# Antibody variants against the molybdopterin synthase sulfur carrier subunit

The target was the molybdopterin synthase sulfur carrier subunit from Planctomycetaceae: MKVHLTLFAAAQELAGAKTIELDFEQEQINLHELRSALTEKFPAMSALAPHLLFAAGTDYLPPESIITDGDQLVCFPPVSGG

The starting Fv, with its heavy chain (HC) and light chain (LC) each numbered sequentially: VH: EVKLHQSGAELVNPGASVKISCKAPGYTFTLNLIEWVKQRPGHGLEWIGEILEFVGLTNYNEKFKDKATFTADTSSNTAYMQLSSLTSDDSAVYYCAKFDSAYWGQGTTVTVSS VL: DIELTQSPSSMYASLGERVTITCKASQDVGGFLNWFQQKPGKSPKTLIYHAKKLQDGVPSRFSGSGSGQDYSLIISSLEFEDMGIYYCLQDYRTPDTFGGGTKLELK

The two are predicted to dock like this:
């Protein structure tokens, strides 16, 4: 299956791209698997990946979220108001 | 038909500022990634930048970072682009869009008087 | 910035003809290439996203192909309402960039 991410801030910088596609053999994955795939594809994200926030359409994805083929997500680090 | 609604046409003097609004009907919340695009006759389409409404993160085309400022009001699901220090080169149609949903605003014509 | 070069810049075609418009990127854009149609006085309309995916409500005579740096928009059988200007866009790397456009006119 395929997952599309639009990356912001440090996540974009460390990936060297604004948008990325991740491929998985499974039909569905959770956020832990998504973070692991990001770290594998972009080793420079190792320190950032545990702190990344993910969202789709409505609000932040909770830790137990299931992600399936063709999902379009946004991904960004925690941001401060100032 | 039109999924994003933009504010009306602006006729303004050089040196002034304008603020264009872009409202997504039917949404009460969301992480809306709103794109802003400029179109002048003979110049095609230019990407100005984008804002992720919920969190306020922005990406600006460097060409426009001193011209355009993006803000958003998540309670009304409305994005804004302010254009400052207007010149005749800023006379254009400005669009907001959500590329991931194929929504485009109807466009806002800004005319800077000469 | 990633440059997108569209070819041709303009063309004439007959009803029922197969039309191909190309978009060449200065770098690999990873399939993050989109196609839009714009008719005079109207907002752009998304036709194809992620190189090959047809947007809901777009006629099946439109298709996209390509990967890497080389992408095409195909109209299998031209209809009268297909006249207008076609743009490609990459959103792989900031800043997003549009191609220069292809004007499609009826012969």

Every structure and effect described here comes from computational prediction, not measurement.

## LC CDR3 and target residues 16 to 19

With the swap LC R93->K, predicted affinity rose. The arginine had hydrogen bonded to the backbone of target G16, whereas the lysine only grazed target G16, A17 and K18. The positive charge was kept, but the contacts did not explain the gain. This mutant became the working design.

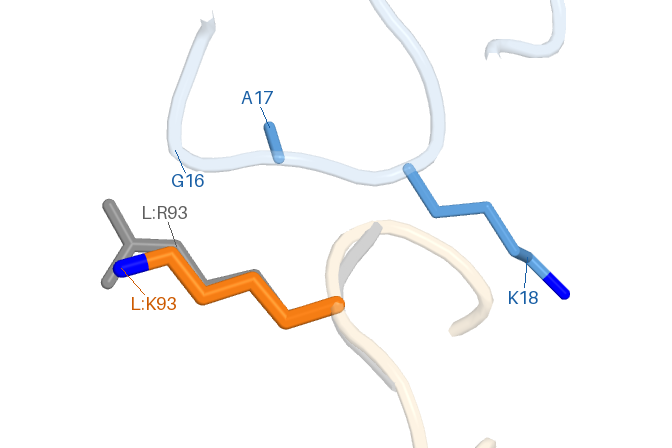
LC R93->K beside target G16, A17 and K18, with the old side chain in gray, the new one in orange and the target's residues in blue. Throughout, dashed lines are the polar contacts of just the one model drawn; the discussion ignores those that don't recur across predictions.

Pairing HC N59->D with LC Y92->E gave a far poorer predicted binder. HC N59 had rested on target F8 and hydrogen bonded to target Q12, but the aspartate hardly reached Q12. LC Y92 had packed against target A17 and paired its backbone with target K18 and T19, and the glutamate kept only the K18 bond. LC T94 also lost its bond to target Q12. Added negative charge may have suited these neutral contacts badly, though neither swap could be blamed alone.

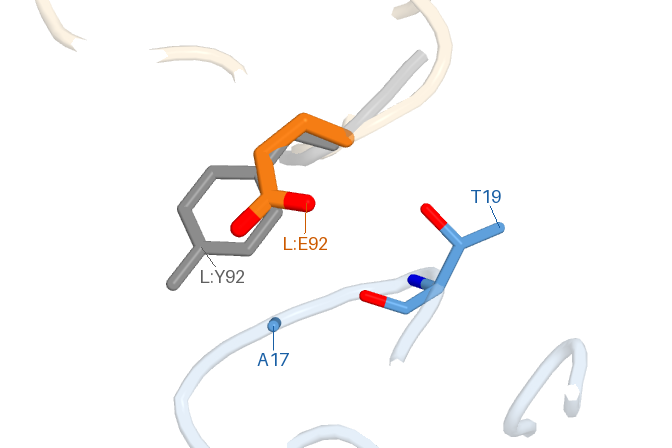
LC Y92->E with target A17 and T19.

Predicted affinity fell sharply with LC Y92->W. No reliable bound structure emerged to compare with the tyrosine's contacts. The larger indole ring may have been hard to fit where the two backbones lay so close.

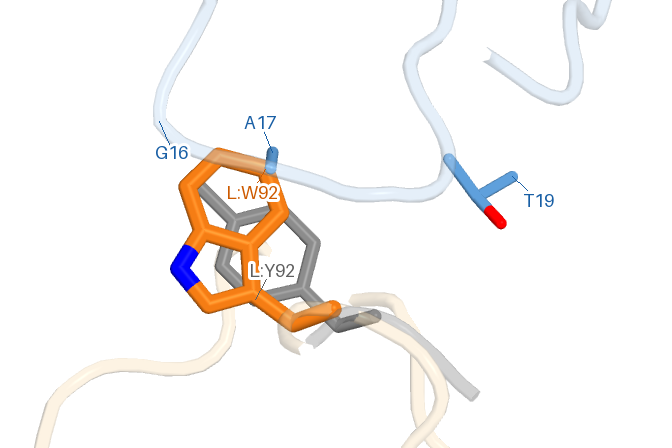
LC Y92->W with target G16, A17 and T19.

The LC Y92->T mutant was expected to be a weaker binder than the working design. Threonine kept the backbone bonds to target K18 and T19 but no longer lay against target A17. The short side chain seemed to give up the ring's contact without offering anything in its place.

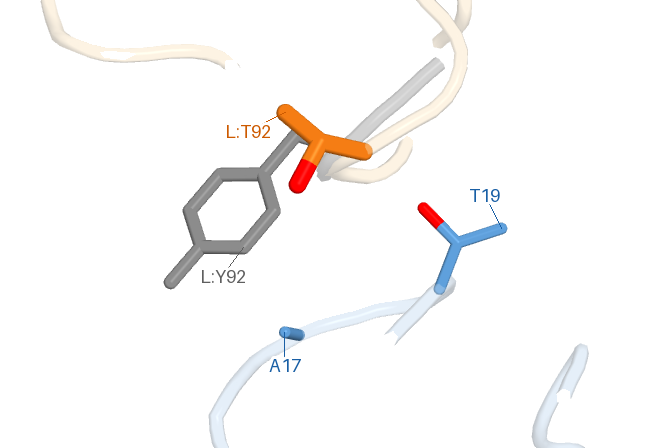
LC Y92->T with target A17 and T19.

## HC CDR2 and the LC loops

HC L57->F left predicted affinity about the same. The leucine had sat against target F8, F76 and V79, and the phenylalanine extended that hydrophobic contact to target A9 and P77. Meanwhile HC F54 came away from target Y60, which may have offset the wider coverage. The swap was not kept from this mutant.

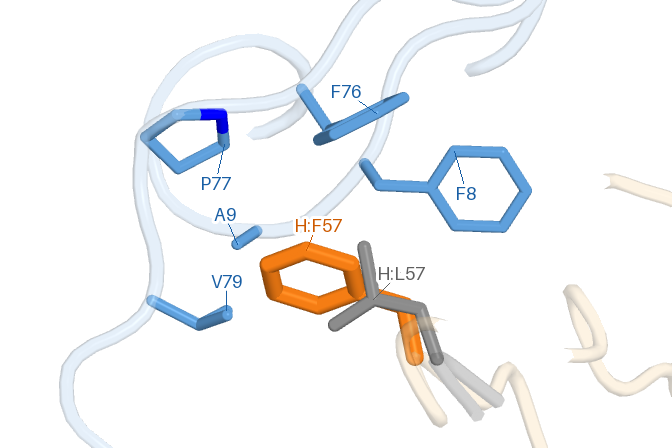
HC L57->F among target F8, A9, F76, P77 and V79.

LC Y92->H produced a better predicted binder. Histidine gave up the packing on target A17, preserved the backbone pairing with target K18 and T19, and added a hydrogen bond to the T19 backbone. A compact ring with polar nitrogens plausibly suited this exposed stretch of main chain. Although HC F54 again lost touch with target Y60, H92 joined K93 in the working design's LC.

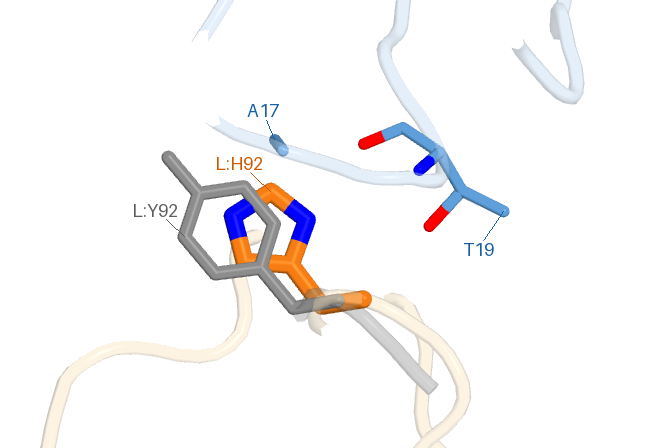
LC Y92->H with target A17 and T19.

Predicted affinity was essentially unchanged by LC K53->R. The lysine had only skirted target H4 and G70, while the arginine formed a salt bridge with target D69. An ion pair at the rim may gain little over its interactions with water. The lysine stayed.

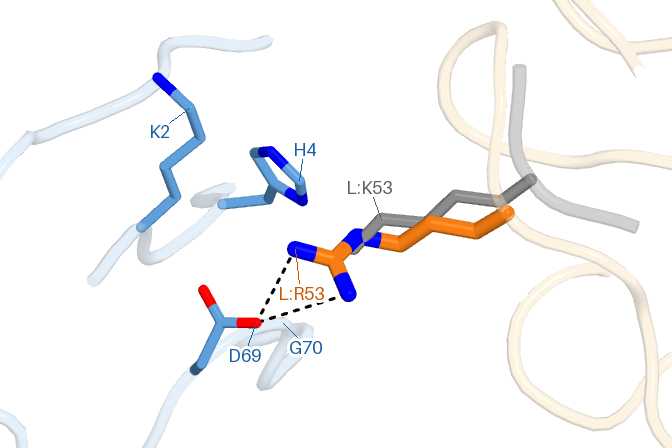
LC K53->R near target K2, H4, D69 and G70.

## HC CDR1, from target F8 to the 57 to 60 loop

With HC L33->W, predicted affinity was lower. Tryptophan kept the leucine's contact with target F8 and reached target T6, and HC F54 returned to target Y60. However, HC E50 stopped packing against target K18, and HC N59 lost its bond to target Q12. The large ring appeared to win its extra contact at its neighbors' expense.

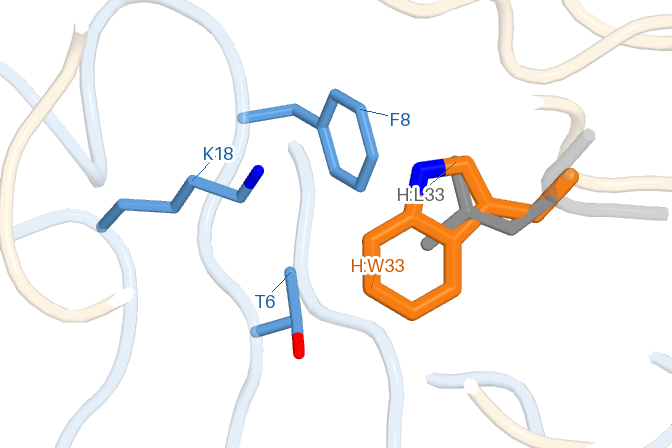
HC L33->W with target T6, F8 and K18.

The double mutant HC F29->L and HC L31->D held predicted affinity roughly level. In the working design, both original residues lay against target T58, and HC L31 also bonded to its backbone and touched target Y60. Neither replacement made a lasting contact. HC F54 instead settled against target A55, T58 and Y60, perhaps making up the loss. Neither swap was carried forward.

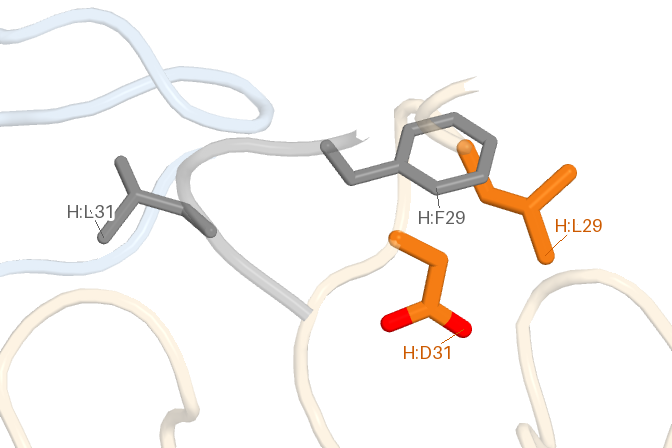
HC L31->D and HC F29->L, with the old binder laid onto the new pose and no target residue close enough to be drawn.

Combining HC L31->F with HC L57->F raised predicted affinity. Where the leucine had met target T58 and Y60, HC F31 spread across target A55, G57, T58, D59, Y60 and F76, and its backbone bond moved from target T58 to G57. HC F29 and T30 also engaged target G57, by packing and by a backbone bond respectively, and LC K93 settled on target A17.

HC F57 once more added target A9 and P77 to the leucine's contacts. Since that swap alone had been neutral in an earlier background, HC F31 was the likelier source of the gain, although the two rings may have cooperated. Both entered the working design.

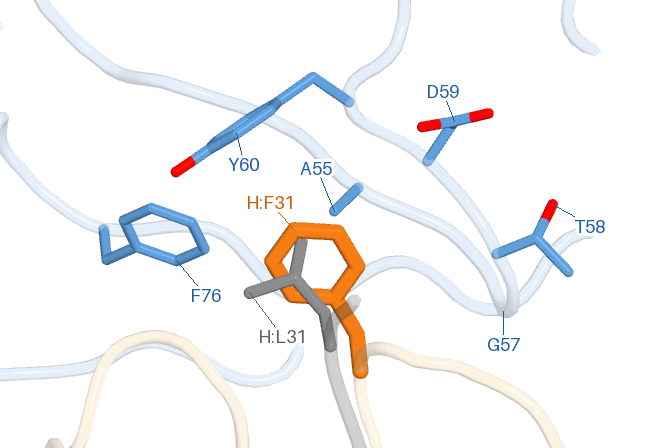
HC L31->F against target A55, G57, T58, D59, Y60 and F76.

HC L33->D was expected to be a much weaker binder, and its complex could not be modelled with confidence. The leucine had offered a nonpolar surface to target F8. A carboxylate there would probably have had to shed water with little compensation from the aromatic ring.

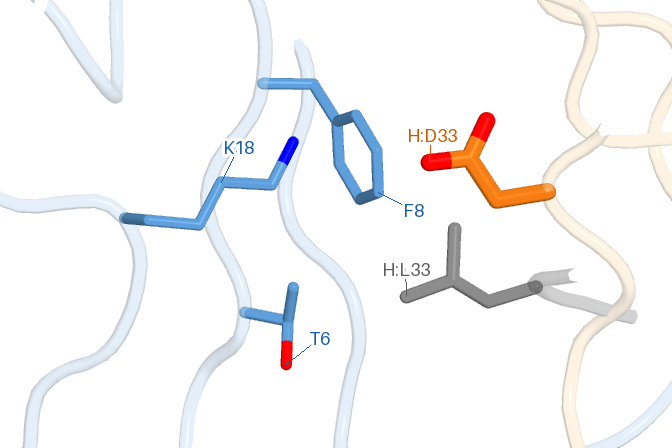
HC L33->D with target T6, F8 and K18.

Predicted affinity also dropped steeply with HC L33->Y. Unlike the leucine, the tyrosine made only glancing contact with target F8, and it brushed target T6. HC F29 and T30 lost their hold on target G57, and HC F57 left target P77. As with tryptophan, a rigid ring seemed to unsettle the surrounding contacts, so the leucine remained.

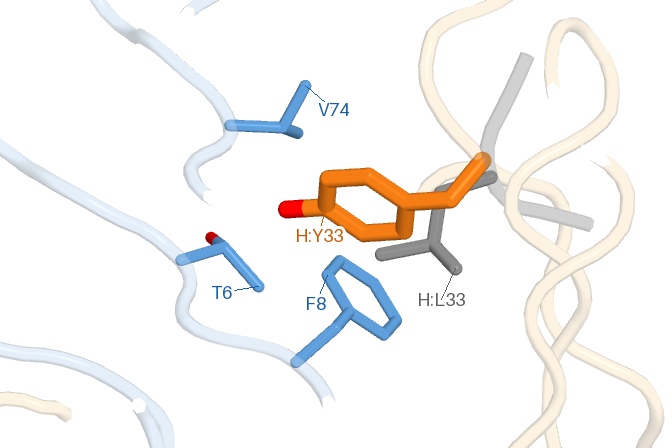
HC L33->Y with target T6, F8 and V74.

## LC CDR3 and target Q12

LC T94->P made a poorer predicted binder. Proline packed against target K18 but had no hydroxyl to replace the threonine's hydrogen bond to target Q12. HC N59 lost its own bond to Q12, and HC F29 slipped off target G57. The new nonpolar contact apparently did not repay these losses.

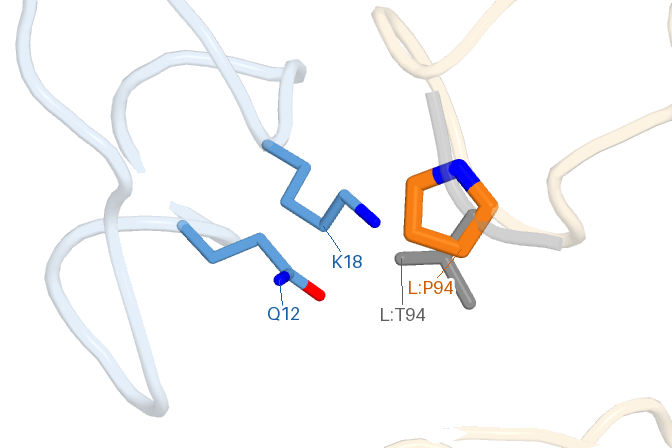
LC T94->P with target Q12 and K18.

For LC H92->N together with LC T94->Y, predicted affinity was far lower. Asparagine reproduced the histidine's hydrogen bonds to target K18 and T19. The tyrosine, however, lost the threonine's bond to target Q12 and only lightly touched Q12 and K18. HC N59 also let go of target Q12, and HC E50 no longer packed on target K18. This pattern pointed toward LC position 94, but neither swap was tested alone.

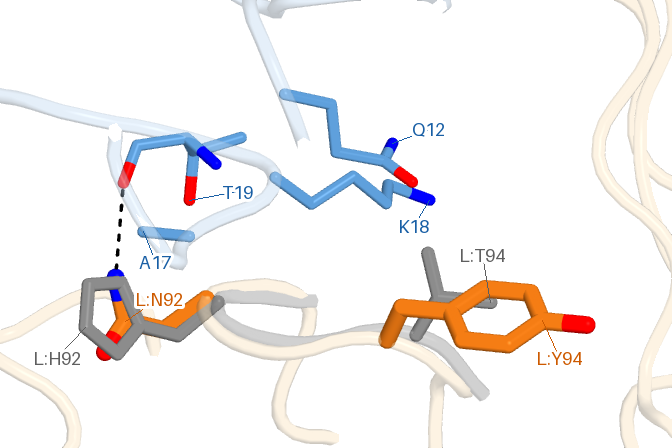
LC H92->N and LC T94->Y with target Q12, A17, K18 and T19.

## HC CDR1 and target G57 and T58

Predicted affinity fell with HC F31->N. Of the broad patch that the phenylalanine had covered, asparagine touched only target G57. HC F29 and T30 lost their contacts with G57, and HC T30 lost its bond to the target T58 backbone. HC V55 picked up target Y60, evidently not enough to compensate. Because HC F57 was still present, this mutant supported a contribution from the ring at HC position 31 itself.

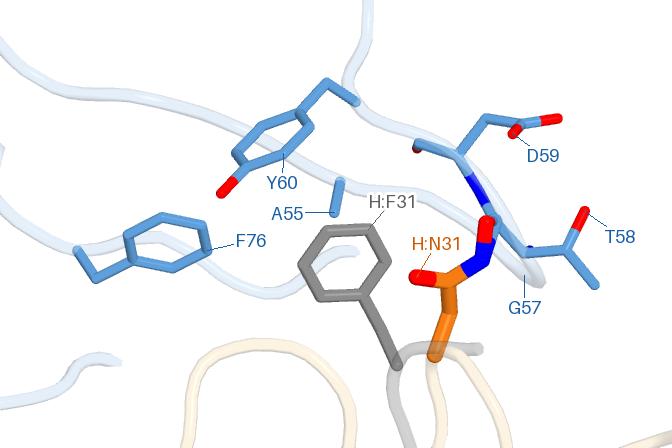
HC F31->N with target A55, G57, T58, D59, Y60 and F76.

HC T30->L was about as good a predicted binder as the working design. Leucine kept the backbone bond to target G57 but lost the threonine's packing and hydrogen bond at target T58, while HC F54 regained target Y60. The side chain here seemed dispensable, or its loss was offset. The threonine was retained.

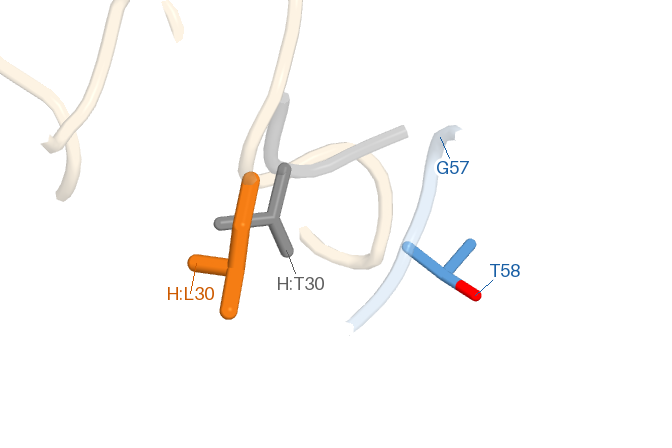
HC T30->L with target G57 and T58.

## The resulting complex

The best design carried LC R93->K, LC Y92->H, HC L31->F and HC L57->F. Its predicted affinity was far higher than that of the starting Fv, and its interface was modelled with confidence.

Its sequence: VH: EVKLHQSGAELVNPGASVKISCKAPGYTFTFNLIEWVKQRPGHGLEWIGEILEFVGFTNYNEKFKDKATFTADTSSNTAYMQLSSLTSDDSAVYYCAKFDSAYWGQGTTVTVSS VL: DIELTQSPSSMYASLGERVTITCKASQDVGGFLNWFQQKPGKSPKTLIYHAKKLQDGVPSRFSGSGSGQDYSLIISSLEFEDMGIYYCLQDHKTPDTFGGGTKLELK

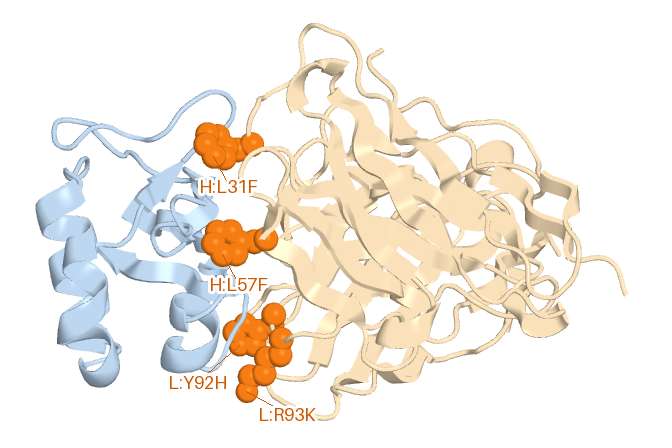
The whole final complex, with the target in pale blue, the binder in pale orange and the side chains that differ from the start as orange spheres.

## What the target wants from a binder

The predictions favored hydrophobic cover over target F8, V74, F76 and V79, supplied by HC L33, L52, V55 and F57. HC position 33 did best as leucine, while HC position 57 accepted leucine or phenylalanine. At HC position 31 they favored phenylalanine, which spanned target A55, Y60 and F76 and appeared to help its loop pair with target G57.

On the polar side, they favored backbone pairing with target K18 and T19, with histidine at LC position 92 and lysine at LC position 93. Small, neutral hydrogen bonding side chains, HC N59 and LC T94, served target Q12, and every modelled mutant that lost either bond was a poorer predicted binder. HC E50 and LC D96 formed salt bridges with target K18, while LC F32 and H50 lay against target H4 and nearby strand residues, though none of these was varied.

The predictions argued against aspartate, tyrosine or tryptophan at HC position 33, asparagine at HC position 31, tryptophan or threonine at LC position 92, and proline at LC position 94. Both double swaps that disturbed target Q12 also fared badly. An added contact, whether a salt bridge at the rim or wider packing, did not by itself ensure higher predicted affinity.